# Designing a minibinder for a winged helix protein

The surface covered by this binder is formed almost entirely by helices, where leucine, valine, methionine and aromatic side chains lie alongside charged ones. It belongs to a winged helix DNA-binding domain-containing protein from Candidatus Thorarchaeota.

Target sequence: MGLDGDLLSALVGLMEEDRETMVPTRLSILVYLYFTQNATFPVLQKKLGLTSGNLSSHLRKLEELGLIRISKRFVDLKPTTFAVLTKEGAERVRNQMVRMRELVSMVVNKEPKSEE

The 89-residue minibinder meets this surface mainly through its first and third helices.

Starting binder sequence: PDLFSRRIRRFARHFQRFLMAAWGLKHGVDVDLDEELDEEDAANLAEDEAEDAEEDPGVDLSDPRARRRRKFRRAARRTERAMRKLLAQ

Structure prediction before any mutation:
């Protein structure tokens, strides 16, 4: 009893349309920032278990995509680097999470088998 | 180490596996999901096996398509659980 061919096409399409953000590390960064709005470089590194070079590379790419902004500020007289989710980034992540939830629900809550 | 960041990483990992399994099922290709199990995955294994049997009673697992479908559905359930926990905080 099959899954809807349209459902599989939608899932594959999501993967292809958002390839740059579907990289697991980048998705984790974006989801973390969706809930926190911003975070410092050390916090992201510690919370997500990333080396500094790996994190720097992903943040650079996310900034190039317009999904985050790198902001440098002083906190307690120390220069501090923040990754900040942009308005476009927040909308992108929200829409991705909604779509992901819908597609996953369709698979888990499958239609009853055909009565034929 | 903290619960919040762990839930995010788990969600991202399972969702990637779900998308890969969907791609494999759509194209008739066996995909390697890099199924390194963490503590929570291991704790849920009996539930996963029970749900597999419930969804595919009498399935012939010598059939590659049946195996890919089972893998796909299992990845979906794991993703749903990870997403539910992430959104519950």
């Amino acid at each position: 009893m099959g899954l809807d061919g349209d459902l599989l096409s939608a899932l594959v399409g999501l993967m292809e349309e958002d390839r740059e953000t579907m990289v697991p590390t980048r998705l984790s960064i974006l989801v973390y920032l969706y809930f926190t709005q911003n975070a410092t470089f050390p916090v992201l590194q510690k919370k997500l278990g990333l080396t500094s070079g790996n994190l720097s590379s992903h943040l650079r790419k996310l900034e190039e995509l317009g999904l985050i902004r790198i902001s440098k500020r002083f906190v307690d007289l120390k220069p501090t680097t923040f990754a900040v989710l942009t308005k476009e980034g927040a909308e992108r992540v929200r829409n991705q999470m909604v779509r992901m939830r819908e597609l996953v629900s369709m698979v888990v809550n499958k239609e009853p088998k055909s009565e034929e | 180490p903290d619960l919040f960041s762990r839930r995010i990483r788990r969600f991202a990992r399972h969702f990637q596996r779900f998308l890969m399994a969907a791609w494999g099922l759509k194209h008739g290709v066996d995909v390697d999901l890099d199924e390194e199990l963490d503590e929570e995955d291991a704790a849920n294994l009996a539930e996963d096996e029970a749900e597999d049997a419930e969804e595919d009673p009498g399935v012939d697992l010598s059939d590659p398509r049946a195996r890919r479908r089972r893998k796909f559905r299992r990845a979906a359930r794991r993703t749903e659980r990870a997403m539910r926990k992430l959104l519950a905080q």

All structures and outcomes here come from computation, not from experiment. Each mutant is made from the running best and compared with it, beginning with the starting design. Mutations always refer to the binder.

## 1. I8M

Does I8M favour binding or disfavour it? The prediction strongly disfavours it.

Ile8, in the binder's first helix, rests against the target's Ser28, Val31 and Tyr32. With methionine there, the binder cannot be placed reliably, so its new contacts are unknown. A compact, branched side chain may fit this site better than a long, flexible one.

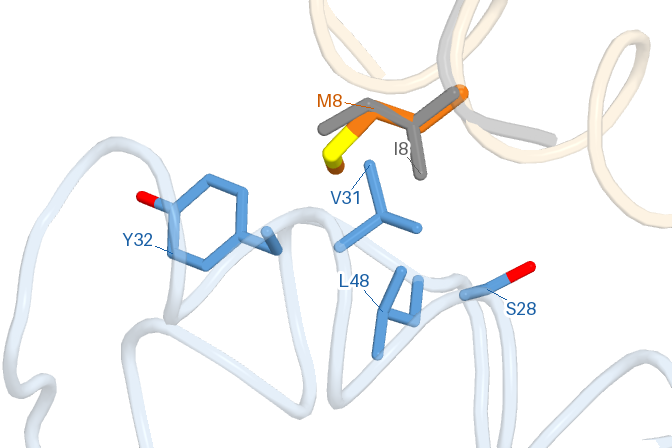
I8M beside target Ser28, Val31, Tyr32 and Leu48, with the old side chain in gray, the new one in orange and target residues in blue. Dashes in these pictures mark polar contacts in a single prediction; the text follows the consensus of the predictions, so the two can differ.

## 2. M83H

After M83H, does the binder attach better than before? No, it is predicted to attach less well.

Met83, in the binder's third helix, lies against target Met100 and Arg101, and histidine keeps those partners. Elsewhere, binder Phe11 gains target Met97, while binder Arg73 stops packing against target Lys110. These contacts offer no clear explanation, though a polar ring may suit the site less well than a pliable, nonpolar chain.

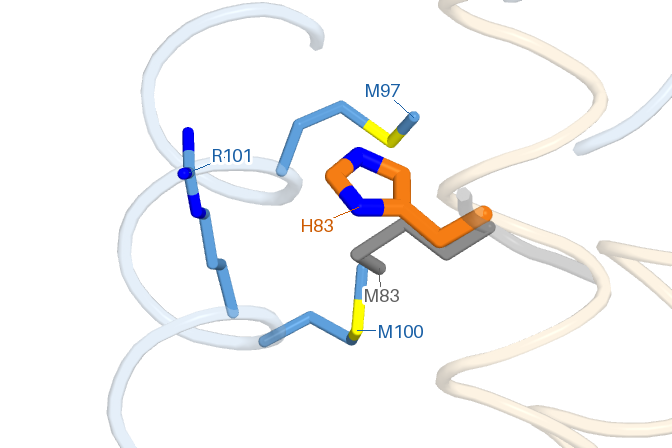
M83H beside target Met97, Met100 and Arg101.

## 3. I8L

In which direction does I8L move binding? Downward: predicted binding deteriorates.

Leucine touches target Ser28, Val31 and Tyr32 just as isoleucine does. Binder Phe15 picks up target Val104, and binder Leu86 loses target Phe35. Since leucine and isoleucine differ only in branching, and methionine also fares poorly, this site appears to select for shape as well as hydrophobicity.

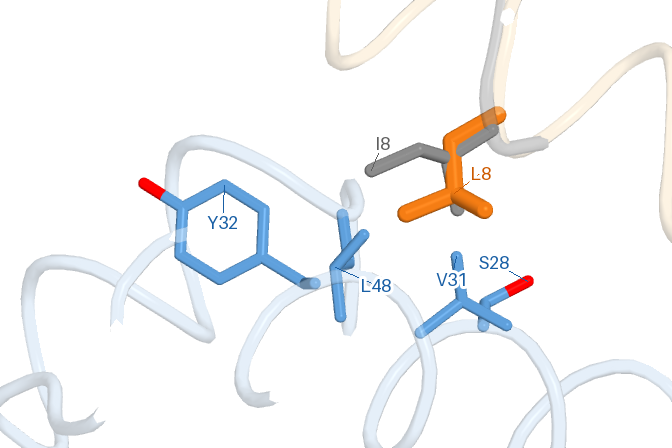
I8L beside target Ser28, Val31, Tyr32 and Leu48.

## 4. F72K

What impact does F72K have on binding strength? Computed binding strength falls sharply.

Phe72, in the binder's third helix, sits among target Leu3, Leu8, Leu11 and Val107, bridging residues from opposite ends of the chain. The mutant yields no dependable model of the complex. The likely cost is trading a broad nonpolar ring for a charge in oily surroundings.

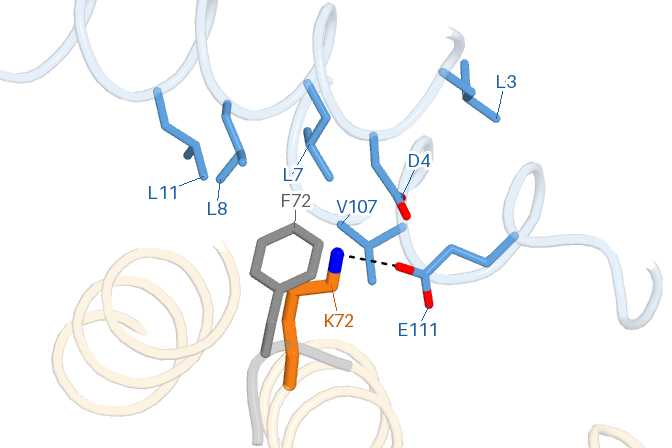
F72K with nearby target residues, including Leu3, Leu8, Leu11 and Val107.

## 5. A76L, M83E and L86V

Do A76L, M83E and L86V together favour binding? They are predicted to disfavour it heavily.

Along the binder's third helix, Ala76 meets target Val107, Met83 meets target Met100 and Arg101, and Leu86 meets target Phe35. How the mutant would sit on the target is uncertain. Leucine may crowd a small space, glutamate may bury a charge, and valine may fall short of its partner, but these effects cannot be separated.

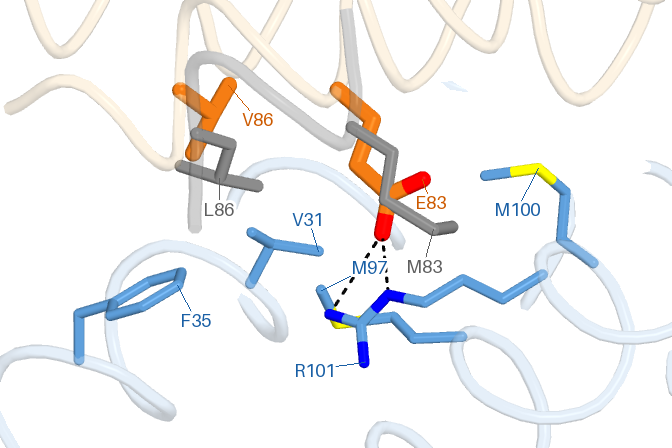
M83E and L86V beside target Val31, Phe35, Met97, Met100 and Arg101.

## 6. F18L, E80D and L87G

With F18L, E80D and L87G, does the binder hold the target better? No, it is expected to hold about as before.

In the first helix, binder Phe18 reaches target Leu11, Val104 and Val107, whereas leucine keeps only Leu11. In the third, Asp80 preserves glutamate's contacts with target Val104 and Val108, and Gly87 gives up leucine's contact with target Arg101. Binder Met83 gains target Val104, which may partly compensate. With no clear gain, the starting design remains the running best.

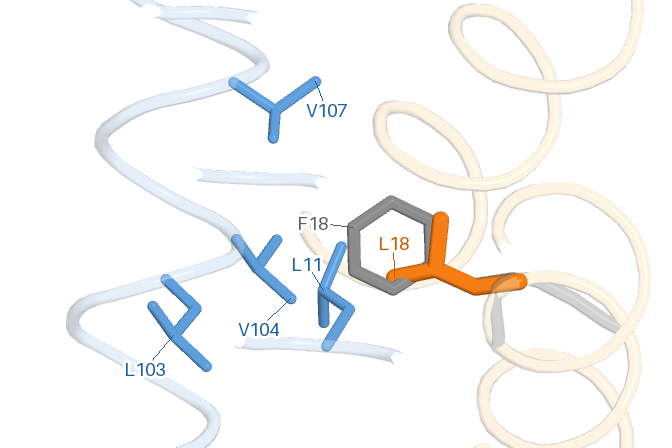
F18L beside target Leu11, Leu103, Val104 and Val107.

## 7. M83Y

Which way does binding shift with M83Y? Downward, according to the prediction.

Tyrosine retains methionine's contacts with target Met100 and Arg101 and adds Met97, while binder Arg73 moves away from target Lys110. Touching more of the target is no guarantee of a better fit. As with histidine, a rigid ring may adapt to this spot less readily than methionine.

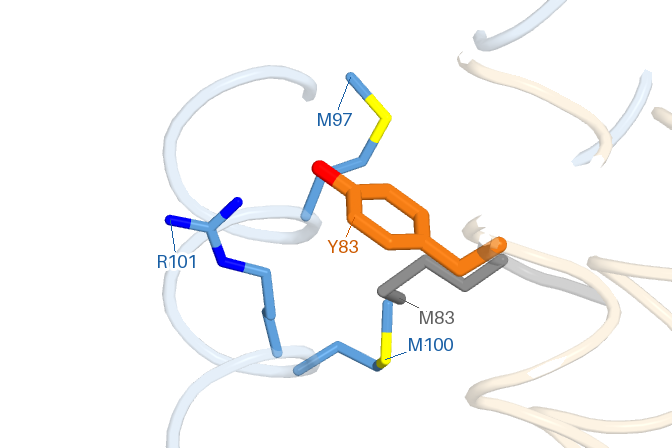
M83Y beside target Met97, Met100 and Arg101.

## 8. S5F, L25A and L86E

How do S5F, L25A and L86E affect binding strength? Modelled binding strength drops steeply.

Binder Ser5, early in the first helix, hydrogen-bonds to the backbone of target Lys47. Phenylalanine forfeits that bond, although it touches target Tyr32, Lys47 and Leu48. Binder Ala25 still reaches target Leu8, but Glu86 loses leucine's contact with target Phe35, and binder Asp2 stops packing against Lys47. Losing the hydrogen bond or the cover over Phe35 could each matter, but neither is tested alone.

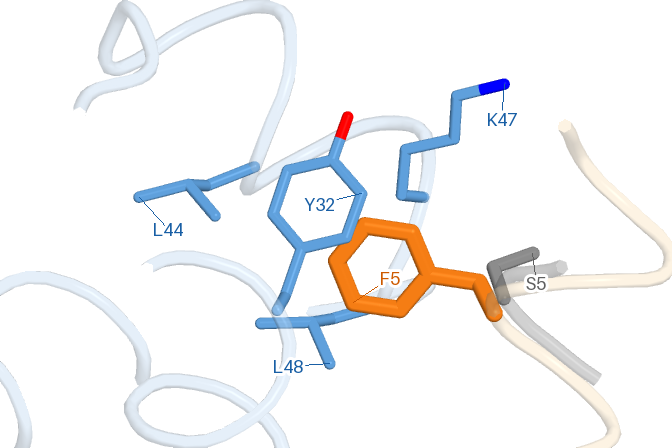
S5F beside target Tyr32, Leu44, Lys47 and Leu48.

## 9. R9M

Does R9M favour binding or disfavour it? The prediction favours it.

Arg9, in the binder's first helix, leans on target Leu48 and hydrogen-bonds to the backbone of Lys47. Methionine keeps the Leu48 contact without the bond. Plausibly, a nonpolar partner for leucine and the removal of a positive charge near the target's lysines outweigh that loss. This mutant becomes the running best, and R9M is carried forward.

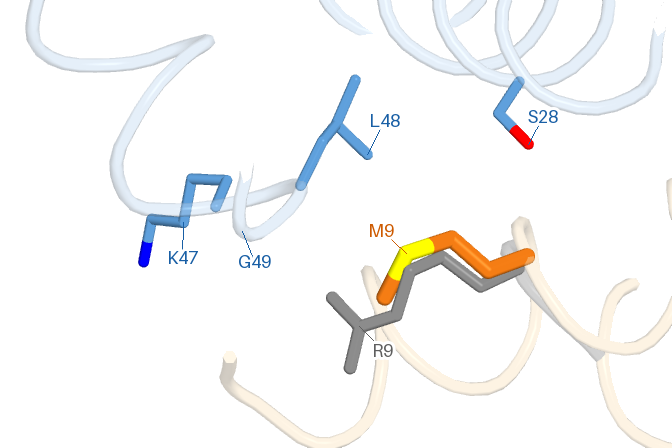
R9M beside target Ser28, Lys47, Leu48 and Gly49.

## 10. F15M, Q16H and D34N

After F15M, Q16H and D34N, does the binder attach better? Yes, it is predicted to attach better.

Midway along the first helix, binder Phe15 contacts target Leu14, Met22 and Met100. Methionine exchanges Leu14 for Leu27, perhaps because its flexible chain can follow the surface. Binder His16 rests on target Pro24 as glutamine does, and loop position 34 has no lasting target contact in either form. Binder Asp2 loses its packing against target Lys47.

No single mutation can take the credit. All three join R9M in the running best.

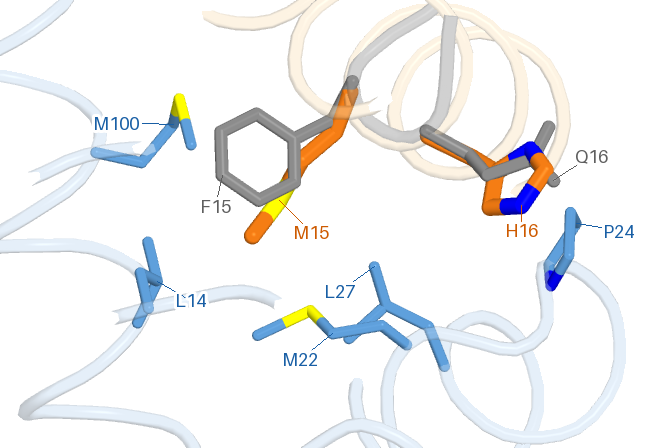
F15M and Q16H beside target Leu14, Met22, Pro24, Leu27 and Met100.

## 11. E51A

In which direction, if any, does E51A move binding? The computation shows no clear shift.

Position 51 lies in the binder's second helix, where neither glutamate nor alanine consistently touches the target. That probably explains why removing the charge matters so little. The mutation is not kept.

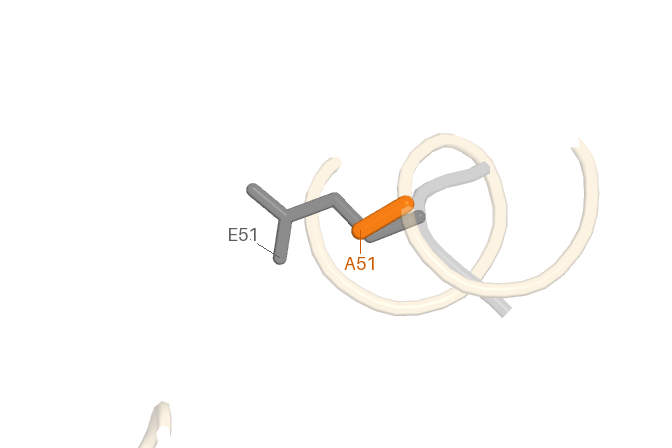
E51A, with no target residue close enough to be drawn.

## 12. K26Y, E54K and T79A

What do K26Y, E54K and T79A do to binding strength? Predicted strength is essentially unaffected.

Binder Tyr26 keeps lysine's contacts with target Leu8, Ser9 and Val12 but drops the hydrogen bond to Ser9. Binder Thr79 touches target Met100 and Val104, whereas alanine only grazes Val104. Position 54 stays off the interface.

Elsewhere, binder Phe11 gains target Val31 and binder Met20 gains target Met15, while the binder's own Met15 loses target Met22 and Leu27. Gains and losses may cancel, and the running best stands.

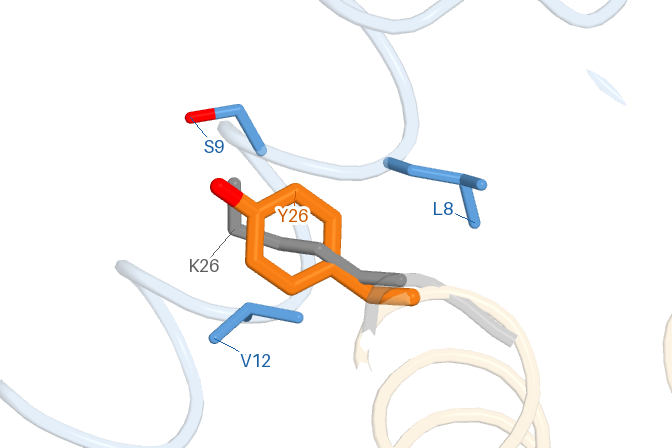
K26Y beside target Leu8, Ser9 and Val12.

## 13. F4Y, F18N and L25Y

Do F4Y, F18N and L25Y favour binding or disfavour it? They are predicted to disfavour it.

All lie in the binder's first helix. Tyr4 trades packing against target Tyr32 and Phe35 for a hydrogen bond to the Phe35 backbone. Binder Phe18 covers target Leu11, Met100, Val104 and Val107, but asparagine merely brushes Met100, Leu103 and Val104. Binder Tyr25 keeps target Leu8 and adds Leu3. Among other shifts, binder Ser5 moves its hydrogen bond from target Lys47 to Tyr32.

Reduced nonpolar packing at positions 4 and 18 is a reasonable suspect, though the mutations are not separated.

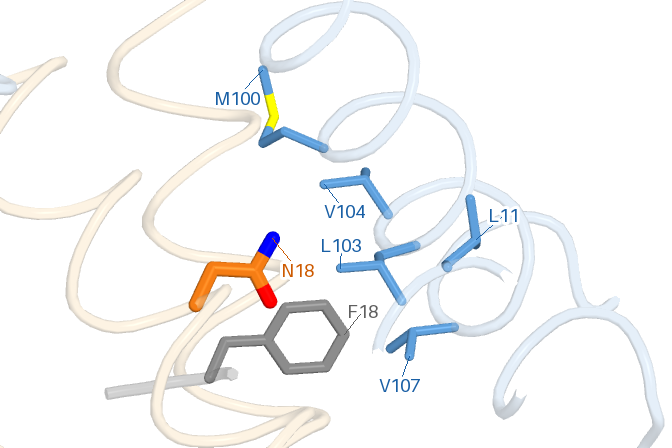
F18N beside target Leu11, Met100, Leu103, Val104 and Val107.

## 14. F11L

Does F11L make the binder attach better? No, modelled attachment is about as before.

In the running best, Phe11 of the first helix only skims target Val31, Met97 and Met100. Leucine settles against Met97, which binder Met15 and Met83 now also reach, and binder Pro1 meets target Lys47. The aromatic ring seems dispensable, but replacing it brings no clear benefit, so Phe11 stays.

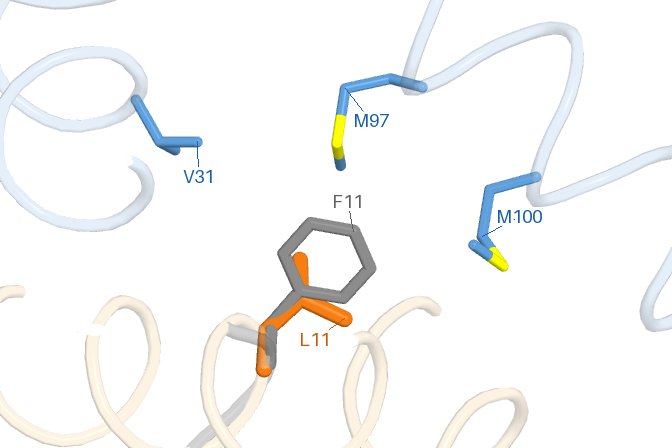
F11L beside target Val31, Met97 and Met100.

## 15. M9I, A12L and L87F

Which way does binding move with M9I, A12L and L87F? Far downward: predicted binding deteriorates greatly.

Binder Ala12 nestles against target Pro24, Leu27 and Ser28, whereas leucine meets Ser28 and Val31. Binder position 9 switches from target Leu48 to Lys47, and Phe87 engages target Phe35 and Arg101 where leucine makes only faint contact with the target.

Despite some new packing elsewhere, binder Asp2 loses its salt bridge to target Lys47, binder Ser5 loses its hydrogen bond there, and binder Phe4 leaves target Tyr32. Bulk at position 12 may displace the first helix, although the other mutations could contribute.

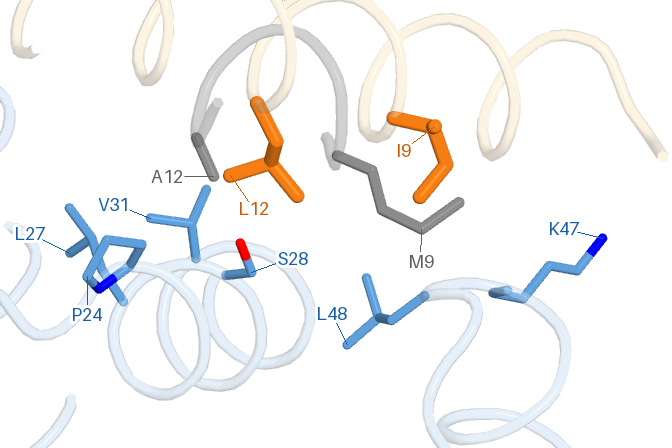
A12L and M9I beside target Pro24, Leu27, Ser28, Val31, Lys47 and Leu48.

## 16. A22V

What impact does A22V have on binding strength? Computed binding strength decreases.

Both alanine and valine at this first-helix position touch target Leu11. With valine, however, binder Leu19 loses Leu11, binder Phe18 loses target Val107, and binder Ser5 loses its hydrogen bond to target Lys47. The larger side chain may act as a wedge, and valine is also less suited to a helix. Ala22 stays.

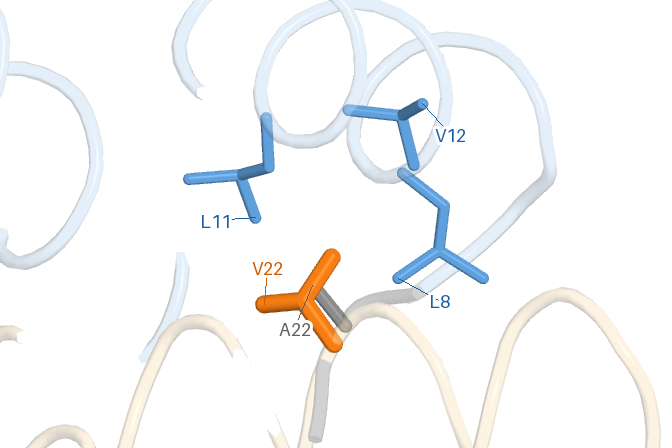
A22V beside target Leu8, Leu11 and Val12.

## 17. R17N

Does R17N favour binding or disfavour it? Neither, it seems from the prediction.

Although position 17 belongs to the binder's first helix, neither arginine nor asparagine makes lasting contact with the target. Successive side chains point in different directions around a helix, so this one probably faces solvent. The running best is unchanged.

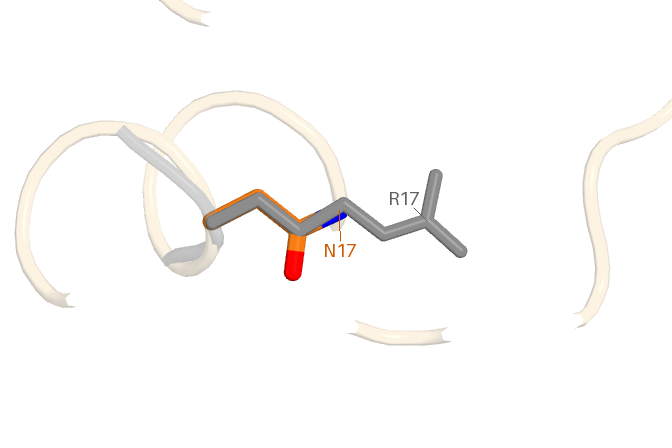
R17N, with no target residue near enough to be shown.

## 18. A42I

After A42I, does the binder attach better than before? No, it is expected to attach about equally well.

Position 42, in the binder's second helix, stays clear of the target with either side chain. The extra hydrophobic surface apparently finds no partner there, and the mutation is not kept.

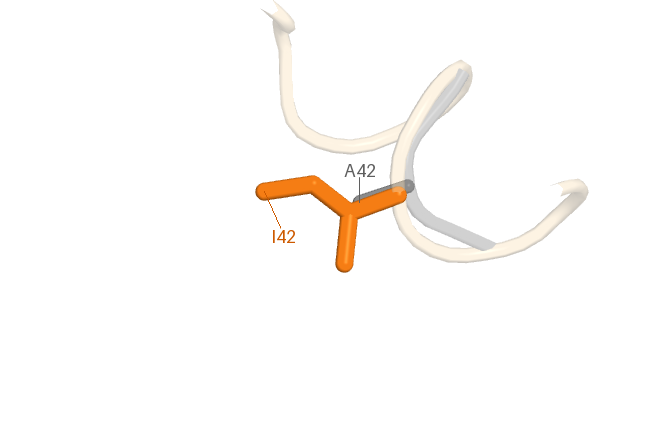
A42I, with no target residue within drawing distance.

## The overall best design

The best design carries R9M, F15M, Q16H and D34N. It is predicted to bind better than the starting design, and its interface is modelled with confidence.

Final binder sequence: PDLFSRRIMRFARHMHRFLMAAWGLKHGVDVDLNEELDEEDAANLAEDEAEDAEEDPGVDLSDPRARRRRKFRRAARRTERAMRKLLAQ

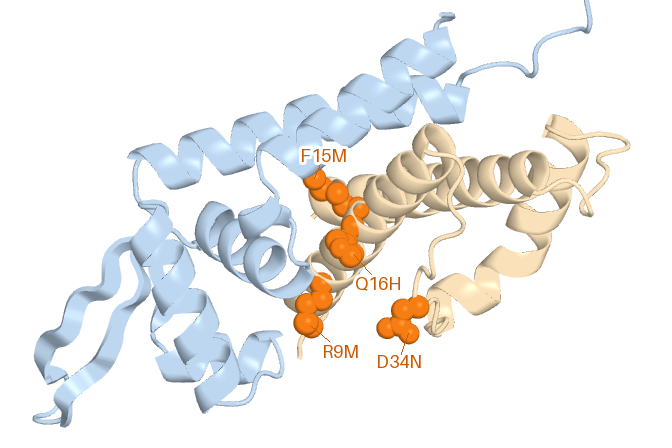
The whole final complex, with the target in pale blue, the binder in pale orange and the side chains that differ from the start as orange spheres.

## What this target wants from a binder

The predictions favour a closely fitted, mostly nonpolar face built from the binder's first and third helices. Single mutations give the clearest evidence. They favour isoleucine at 8 against target Val31 and Tyr32, methionine over arginine at 9 against target Leu48, and a small alanine at 22 against target Leu11. In the third helix, they favour phenylalanine at 72 among target Leu8, Leu11 and Val107, and flexible methionine at 83 beside target Met100 and Arg101.

Combined mutations give more tentative support to binder Met15 and His16, a small residue at 12, and nonpolar side chains at 4, 18 and 86. The best model also keeps the salt bridge from binder Asp2 and the hydrogen bond from binder Ser5 to target Lys47.

The predictions argue against lysine at 72, rings at 83, a reshaped side chain at 8, and extra bulk at 22 and possibly 12. The mutations tried alone away from the interface, at 17, 42 and 51, leave predicted binding about the same.